# Side chains at a nanobody–SUMO interface

The target was small ubiquitin-related modifier (SUMO): MSDTETKPSSQDGGDKKDGEYIKLKVIGQDSSEIHFKVKMTTHLKKLKESYSQRQGVPASTLRFLFEGQRIADNQTPKELGMEDEDVIEVYQEQTGGFWNH

The starting binder was a nanobody (VHH): EVQLVESGGGLVQPGGSLRLSCAASGFTFSKNAFSWVRQAPGKGLEWIGRIFRLGNTDYNPSLKSLVTISRDNSKNTLYLQMNSLRAEDTATYYCAKEKKGVNYWWNLLHGLDYWGQGTTVTVSS

Structure prediction before any mutation:
């Protein structure tokens, strides 16, 4: 089984504050892992859209979960208590019991 | 040294309840997620559920009505509350630490890097 891993990079702008970047690991149902650098204060809509675009599907077909909770477009890493190296799990919007295998 | 030590196992009658504990040391407990897993005699491992760093839980649907996972970060301890126990719940129960920053949502057992030695629960009529 081959994994596709893409690590987007962003221009580093400087000192850490509310605009501090963290790395988030986005793990799909196929065990693929894509890393994103995001600001603590940036709405996670951009991450959801970037991931969906790479997968070739509309973002509306995917669920993005942090700590088992759905991530809304207007939520930020800061609001959710995210830290560097935290994991976002991605599922199809369909209901399913795939976790049991 | 990472350590996880389960306790609270023993003999219980059908319909009874039991609370298991898992004492953790050697790492920052509050920054980690954990699972409970069981193994009935002669059977494979069965994932029971997990508790995330921030306290949310996720359960094996077949066991969800029987179990509750909680954590006390001030005591570096996990708990597994089990209710309405049946003979088929006889097993060795393990707590396990999830690998930091990586999970396999399809097979959560592969994301567990440190395991306790287990505590045995016997449900006998």
């Amino acid at each position: 089984m081959s994994d596709t891993e893409t690590k987007p990079s962003s221009q580093d702008g400087g000192d850490k504050k509310d605009g501090e970047y963290i790395k988030l690991k986005v793990i799909g149902q196929d065990s693929s892992e894509i890393h994103f650098k995001v600001k603590m204060t940036t709405h996670l809509k951009k991450l959801k859209e970037s991931y969906s675009q790479r997968q070739g599907v509309p973002a509306s077909t995917l669920r993005f979960l942090f700590e088992g909770q759905r991530i809304a477009d207007n939520q930020t890493p800061k609001e959710l208590g995210m830290e560097d190296e935290d994991v976002i799990e991605v599922y199809q919007e369909q209901t399913g019991g795939f976790w049991n295998h | 040294e990472v350590q996880l030590v389960e306790s609270g196992g023993g003999l219980v009658q059908p319909g009874g309840s039991l609370r298991l504990s898992c004492a953790a040391s050697g790492f920052t407990f509050s920054k980690n997620a954990f699972s409970w897993v069981r193994q009935a005699p002669g059977k494979g491992l069965e994932w029971i559920g997990r508790i995330f760093r921030l306290g949310n839980t996720d359960y094996n649907p077949s066991l969800k009505s029987l179990v509750t996972i909680s954590r006390d970060n001030s005591k570096n301890t996990l708990y597994l509350q089990m209710n309405s126990l049946r003979a088929e719940d006889t097993a060795t129960y393990y707590c396990a630490k999830e690998k930091k920053g990586v999970n396999y949502w399809w097979n959560l057992l592969h994301g567990l890097d440190y395991w306790g030695q287990g505590t045995t629960v016997t449900v006998s009529s």

The site on SUMO combined acidic loop residues (E67, E83, D86), strand residues (I27, G28, E89 to Y91) and a C-terminal stretch carrying F98, W99 and H101. Numbering runs sequentially along each chain and follows no antibody scheme. All structures and outcomes here were predicted by computation, and none was tested experimentally. Each variant was built from, and compared with, the best design so far, called the parent. Edits always name binder residues.

## 1. W106G

W106, in CDR3, only grazed target Q29. The glycine variant ranked worse and could not be placed reliably on SUMO. So slight a contact hardly explains the loss; perhaps the tryptophan supported the shape of the loop.

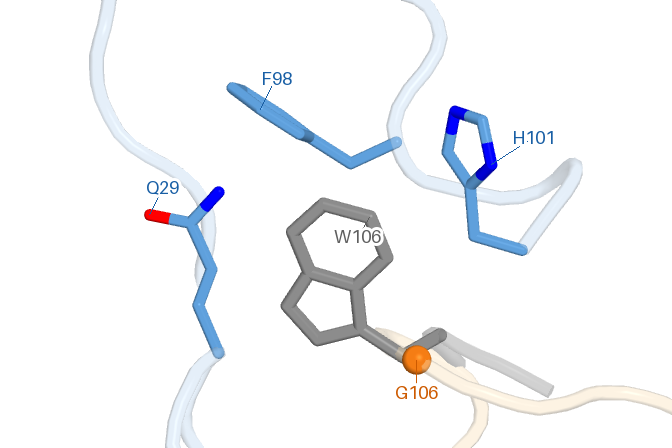
W106G overlaid on the parent's pose, with the old side chain gray, the new residue orange and target Q29, F98 and H101 blue. Here and below, any dashes link polar atoms that lie close in one sampled model; a bond that most other predictions lack is treated as absent in the text.

## 2. K31Q+R53N

K31, in CDR1, formed a salt bridge with target E83. R53, in CDR2, paired with both E83 and D86 and hydrogen-bonded to the backbone of target G81. The calculation strongly disfavored the double edit, leaving the binding mode uncertain. Removing positive charge beside an acidic patch was the likely cause, though this variant could not separate the two edits.

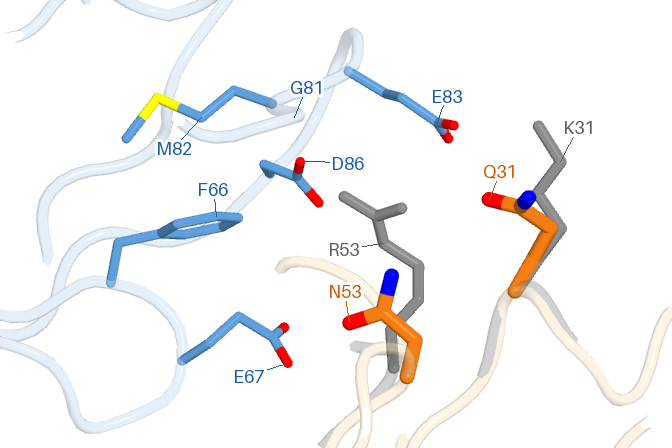
K31Q+R53N overlaid on the parent's pose, near target E67, G81, E83 and D86.

## 3. N56I

N56, in CDR2, made glancing contact with target E67 and Q69. Isoleucine was inferior by the score, and no dependable complex emerged. A branched hydrocarbon cannot hydrogen-bond, so it probably suited these polar neighbors poorly.

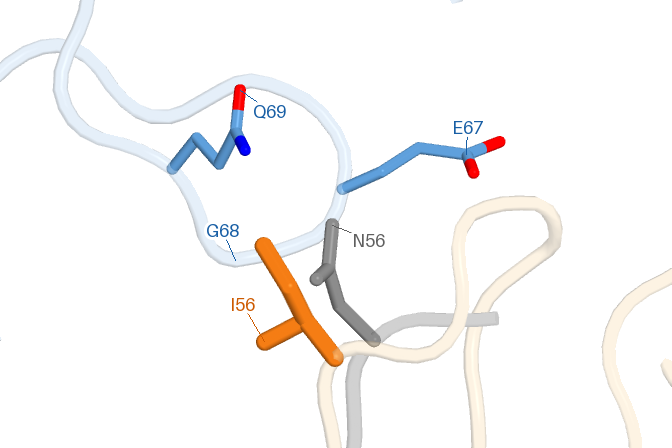
N56I beside target E67, G68 and Q69.

## 4. F52H+W105N

F52, in CDR2, lay against target E67 and G68. W105, in CDR3, rested on target Q29, Y91 and F98 and hydrogen-bonded to the Q29 backbone. The variant ranked far worse, with no trustworthy placement. Both replacements were smaller and more polar, so lost packing at either position could have been responsible.

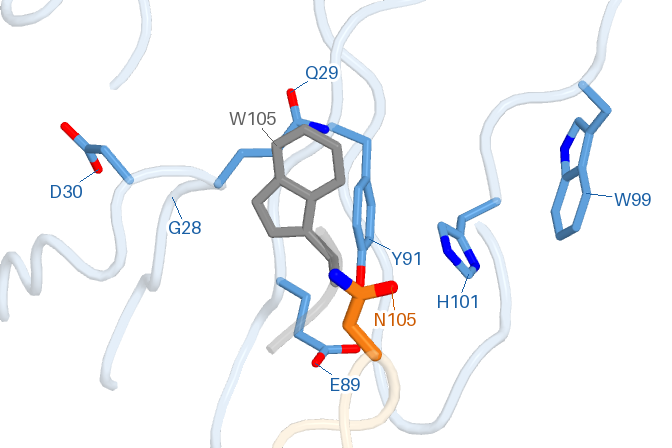
W105N among target residues including Q29, E89, Y91 and W99.

## 5. F52Y+W106G

F52 covered target E67 and G68, while W106 just reached target Q29. This pair was disfavored by the calculation, and its contacts could not be assigned. Since W106G alone had also ranked worse, the result said little about the tyrosine.

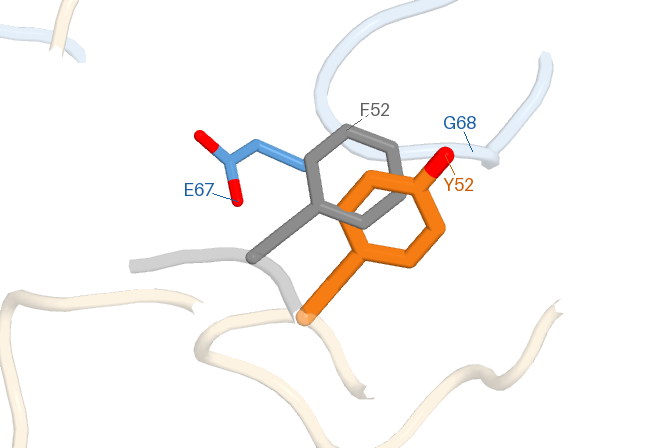
F52Y beside target E67 and G68.

## 6. R53Y

The R53 side chain engaged target E83, D86 and the G81 backbone. Tyrosine was far inferior by the score and gave no credible docking geometry. It offered bulk and a hydroxyl but no positive charge, which suggested that the salt bridges mattered.

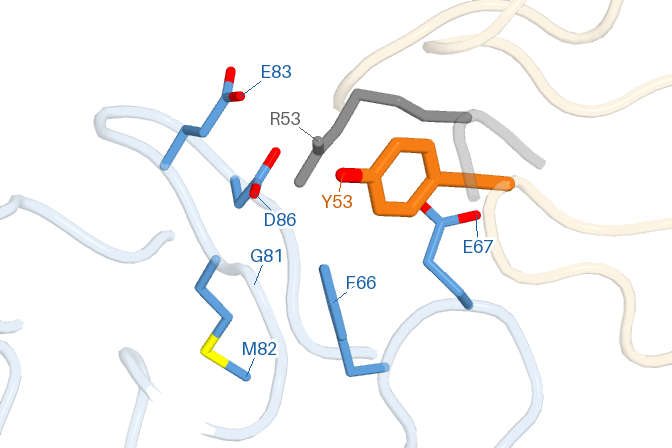
R53Y near target E67, G81, E83 and D86.

## 7. W105T

W105 spanned target Q29, Y91 and F98. The threonine variant ranked worse, and its position on SUMO was unresolved. A short side chain presumably could not replace the broad face of the indole ring.

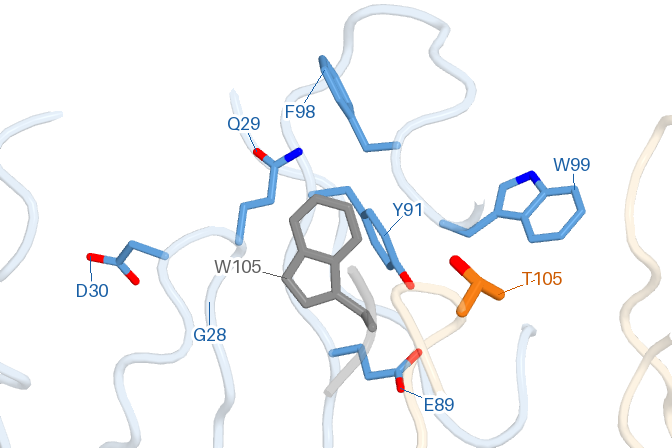
W105T overlaid on the parent's pose, near target Q29, Y91 and F98.

## 8. N56D

N56 sat at the fringe of target E67 and Q69. Aspartate was strongly disfavored, and the calculation produced no reliable arrangement. Because aspartate and asparagine have nearly the same shape, charge repulsion from E67 was the simplest explanation.

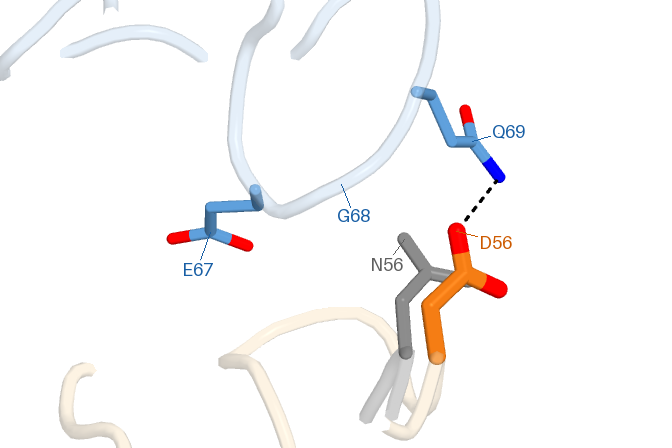
N56D beside target E67, G68 and Q69.

## 9. F52Y+N107G

F52 leaned on target E67 and G68, whereas N107, in CDR3, had no lasting contact with SUMO. The variant ranked better than the starting design and became the parent, carrying both edits forward.

Y52 kept the same neighbors, and G107 also made no consistent contact. The nanobody shifted, however: its N103 gained a hydrogen bond to the backbone of target V90 and contact with Y91, while its Y104 settled against target E89. Glycine may have let CDR3 rearrange, or the tyrosine hydroxyl may have favored the new orientation. Neither edit was tested alone.

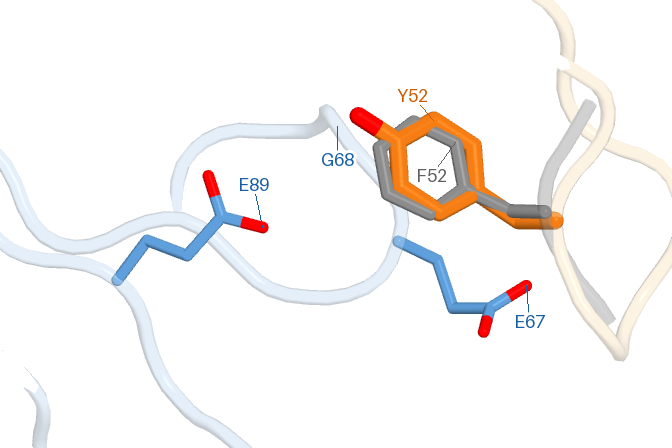
F52Y with target E67, G68 and E89.

## 10. L108P

L108, in CDR3, nestled against target F98 and W99. Proline was far inferior by the score, and the complex became poorly defined. Proline restricts the backbone and lacks leucine's reach, so it may have both distorted the loop and removed hydrophobic contact.

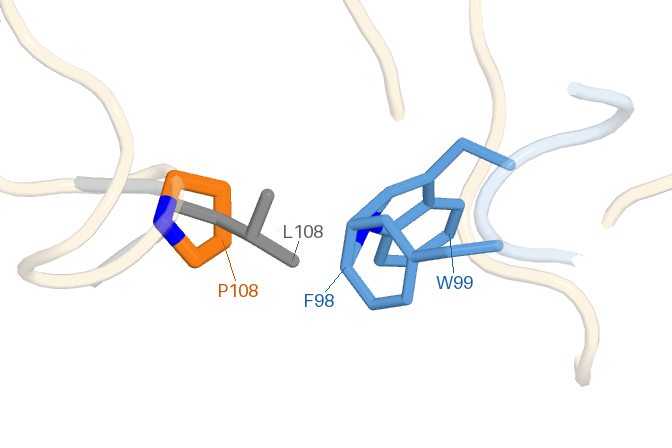
L108P overlaid on the parent's pose, beside target F98 and W99.

## 11. N56H

In this parent, N56 touched target E67 and hydrogen-bonded to its backbone. Histidine was favored by the calculation and was carried forward. H56 hydrogen-bonded to E67 and lay against both E67 and Q69. Its ring probably added contact while staying polar, unlike isoleucine, and without aspartate's negative charge, although those two were tried in an earlier parent.

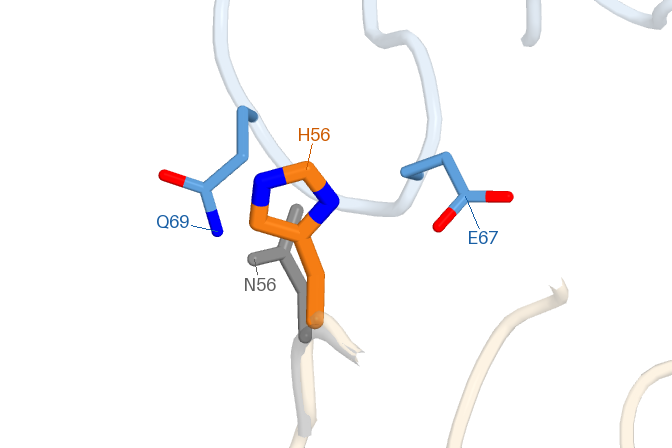
N56H beside target E67 and Q69.

## 12. G101P+G107Y

G101, in CDR3, brushed target I27 and V87, and G107 had no regular partner on SUMO. The variant ranked far worse. P101 only skimmed V87, and Y107 found no stable contact. The nanobody moved, and its N103 lost the hydrogen bonds to the backbone of target I27 and G28. One or both glycines probably allowed a loop shape that positioned N103.

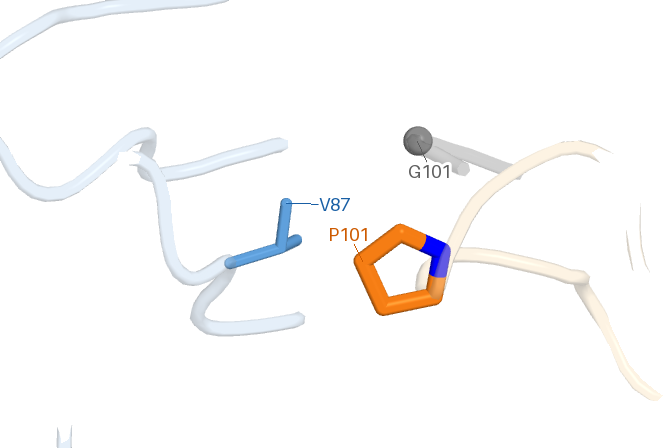
G101P near target V87, with the parent overlaid on the variant's pose.

## 13. D58V

D58, in CDR2, made marginal contact with target G68 and H101. The valine variant was superior by the score and became the parent. V58 sat against the target's H101. Closer nonpolar contact may have helped, as may removing a negative charge near an acidic surface.

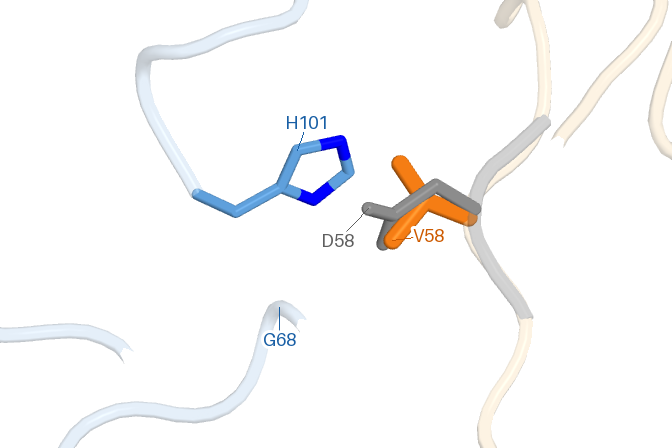
D58V with target G68 and H101.

## 14. R53N

R53 still bridged target E83 and D86 and bonded to the G81 backbone. Asparagine was strongly disfavored, and no convincing complex was obtained. Binder K31 was intact this time, so replacing the arginine was enough for a large loss. Together with R53Y, this pointed to a need for a long, positively charged side chain.

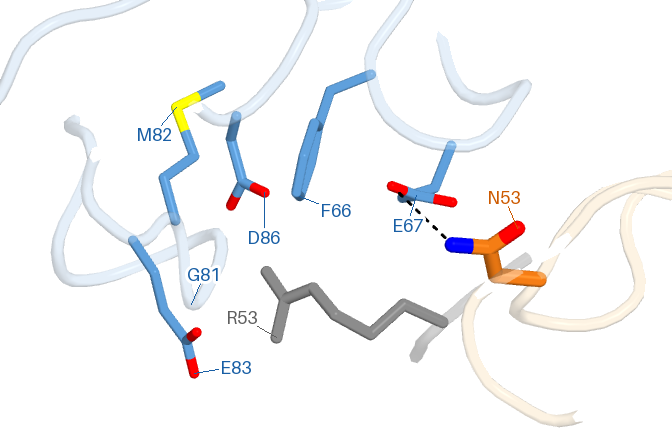
R53N near target E67, G81, E83 and D86.

## 15. N103I+W105R

N103, in CDR3, hydrogen-bonded to the backbone of target I27, G28 and V90, while W105 rested on target Q29, Y91 and T95. The variant was far inferior by the score.

I103 touched target I27, G28 and E89 but made none of those hydrogen bonds. R105 kept only faint contacts, and binder L108 lost its contact with target F98. Unsatisfied backbone groups and lost aromatic packing were both plausible causes, and their shares could not be separated.

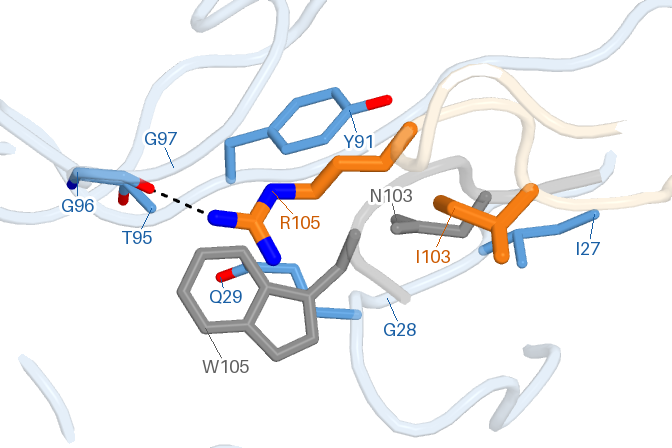
N103I+W105R among target I27, G28, Q29, Y91 and T95.

## 16. Y52N

Y52 lay over target E67 and G68 and, in this parent, hydrogen-bonded to target E89. Asparagine ranked far worse and left the placement in doubt. It was probably too short to cover the loop and reach E89 as tyrosine did.

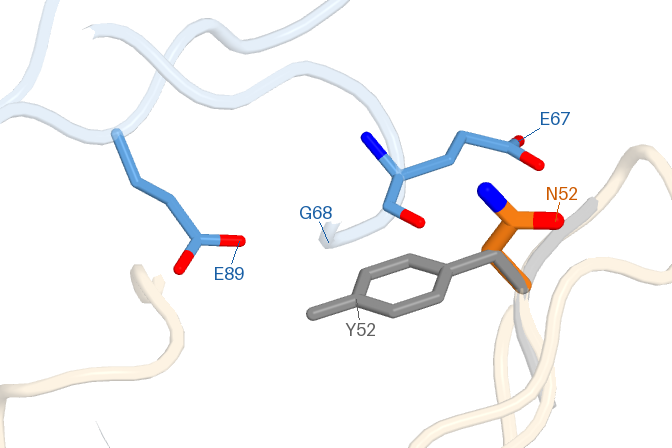
Y52N overlaid on the parent's pose, with target E67, G68 and E89.

## The resulting design

The best design was variant 13, which carried F52Y+N56H+D58V+N107G: EVQLVESGGGLVQPGGSLRLSCAASGFTFSKNAFSWVRQAPGKGLEWIGRIYRLGHTVYNPSLKSLVTISRDNSKNTLYLQMNSLRAEDTATYYCAKEKKGVNYWWGLLHGLDYWGQGTTVTVSS

It ranked far better than the starting design, and its interface was predicted with confidence.

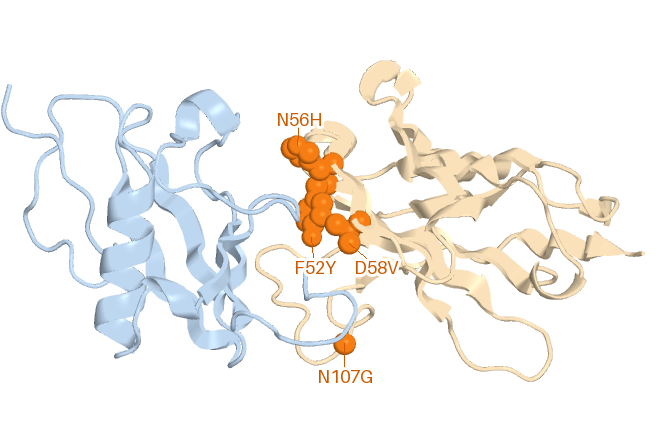
The whole final complex, with SUMO pale blue, the nanobody pale orange and the side chains that differ from the start as orange spheres.

## What SUMO wants from a binder

Along SUMO's acidic loops, the predictions favored arginine at binder position 53, paired with target E83 and D86. Binder K31 also met E83, but its contribution was never isolated. Nearby, they favored an aromatic ring at 52, with tyrosine able to reach target E89, a polar histidine at 56 beside target E67, and valine over aspartate at 58 against target H101.

In CDR3, the favored arrangement had asparagine at 103 bonding to the target's strand backbone, tryptophan at 105 over target Q29 and Y91, and leucine at 108 against target F98. It also kept W106, which finally hydrogen-bonded to the Q29 backbone, and glycines at 101 and 107. The evidence for positions 101, 103 and 107 came only from paired edits.

The predictions argued against neutral replacements at 53, an acidic or purely hydrophobic residue at 56, small substitutes for the aromatics at 52, 105 and 106, and proline at 108. They also suggested caution with loop residues that hardly contact SUMO, since these may position the residues that do.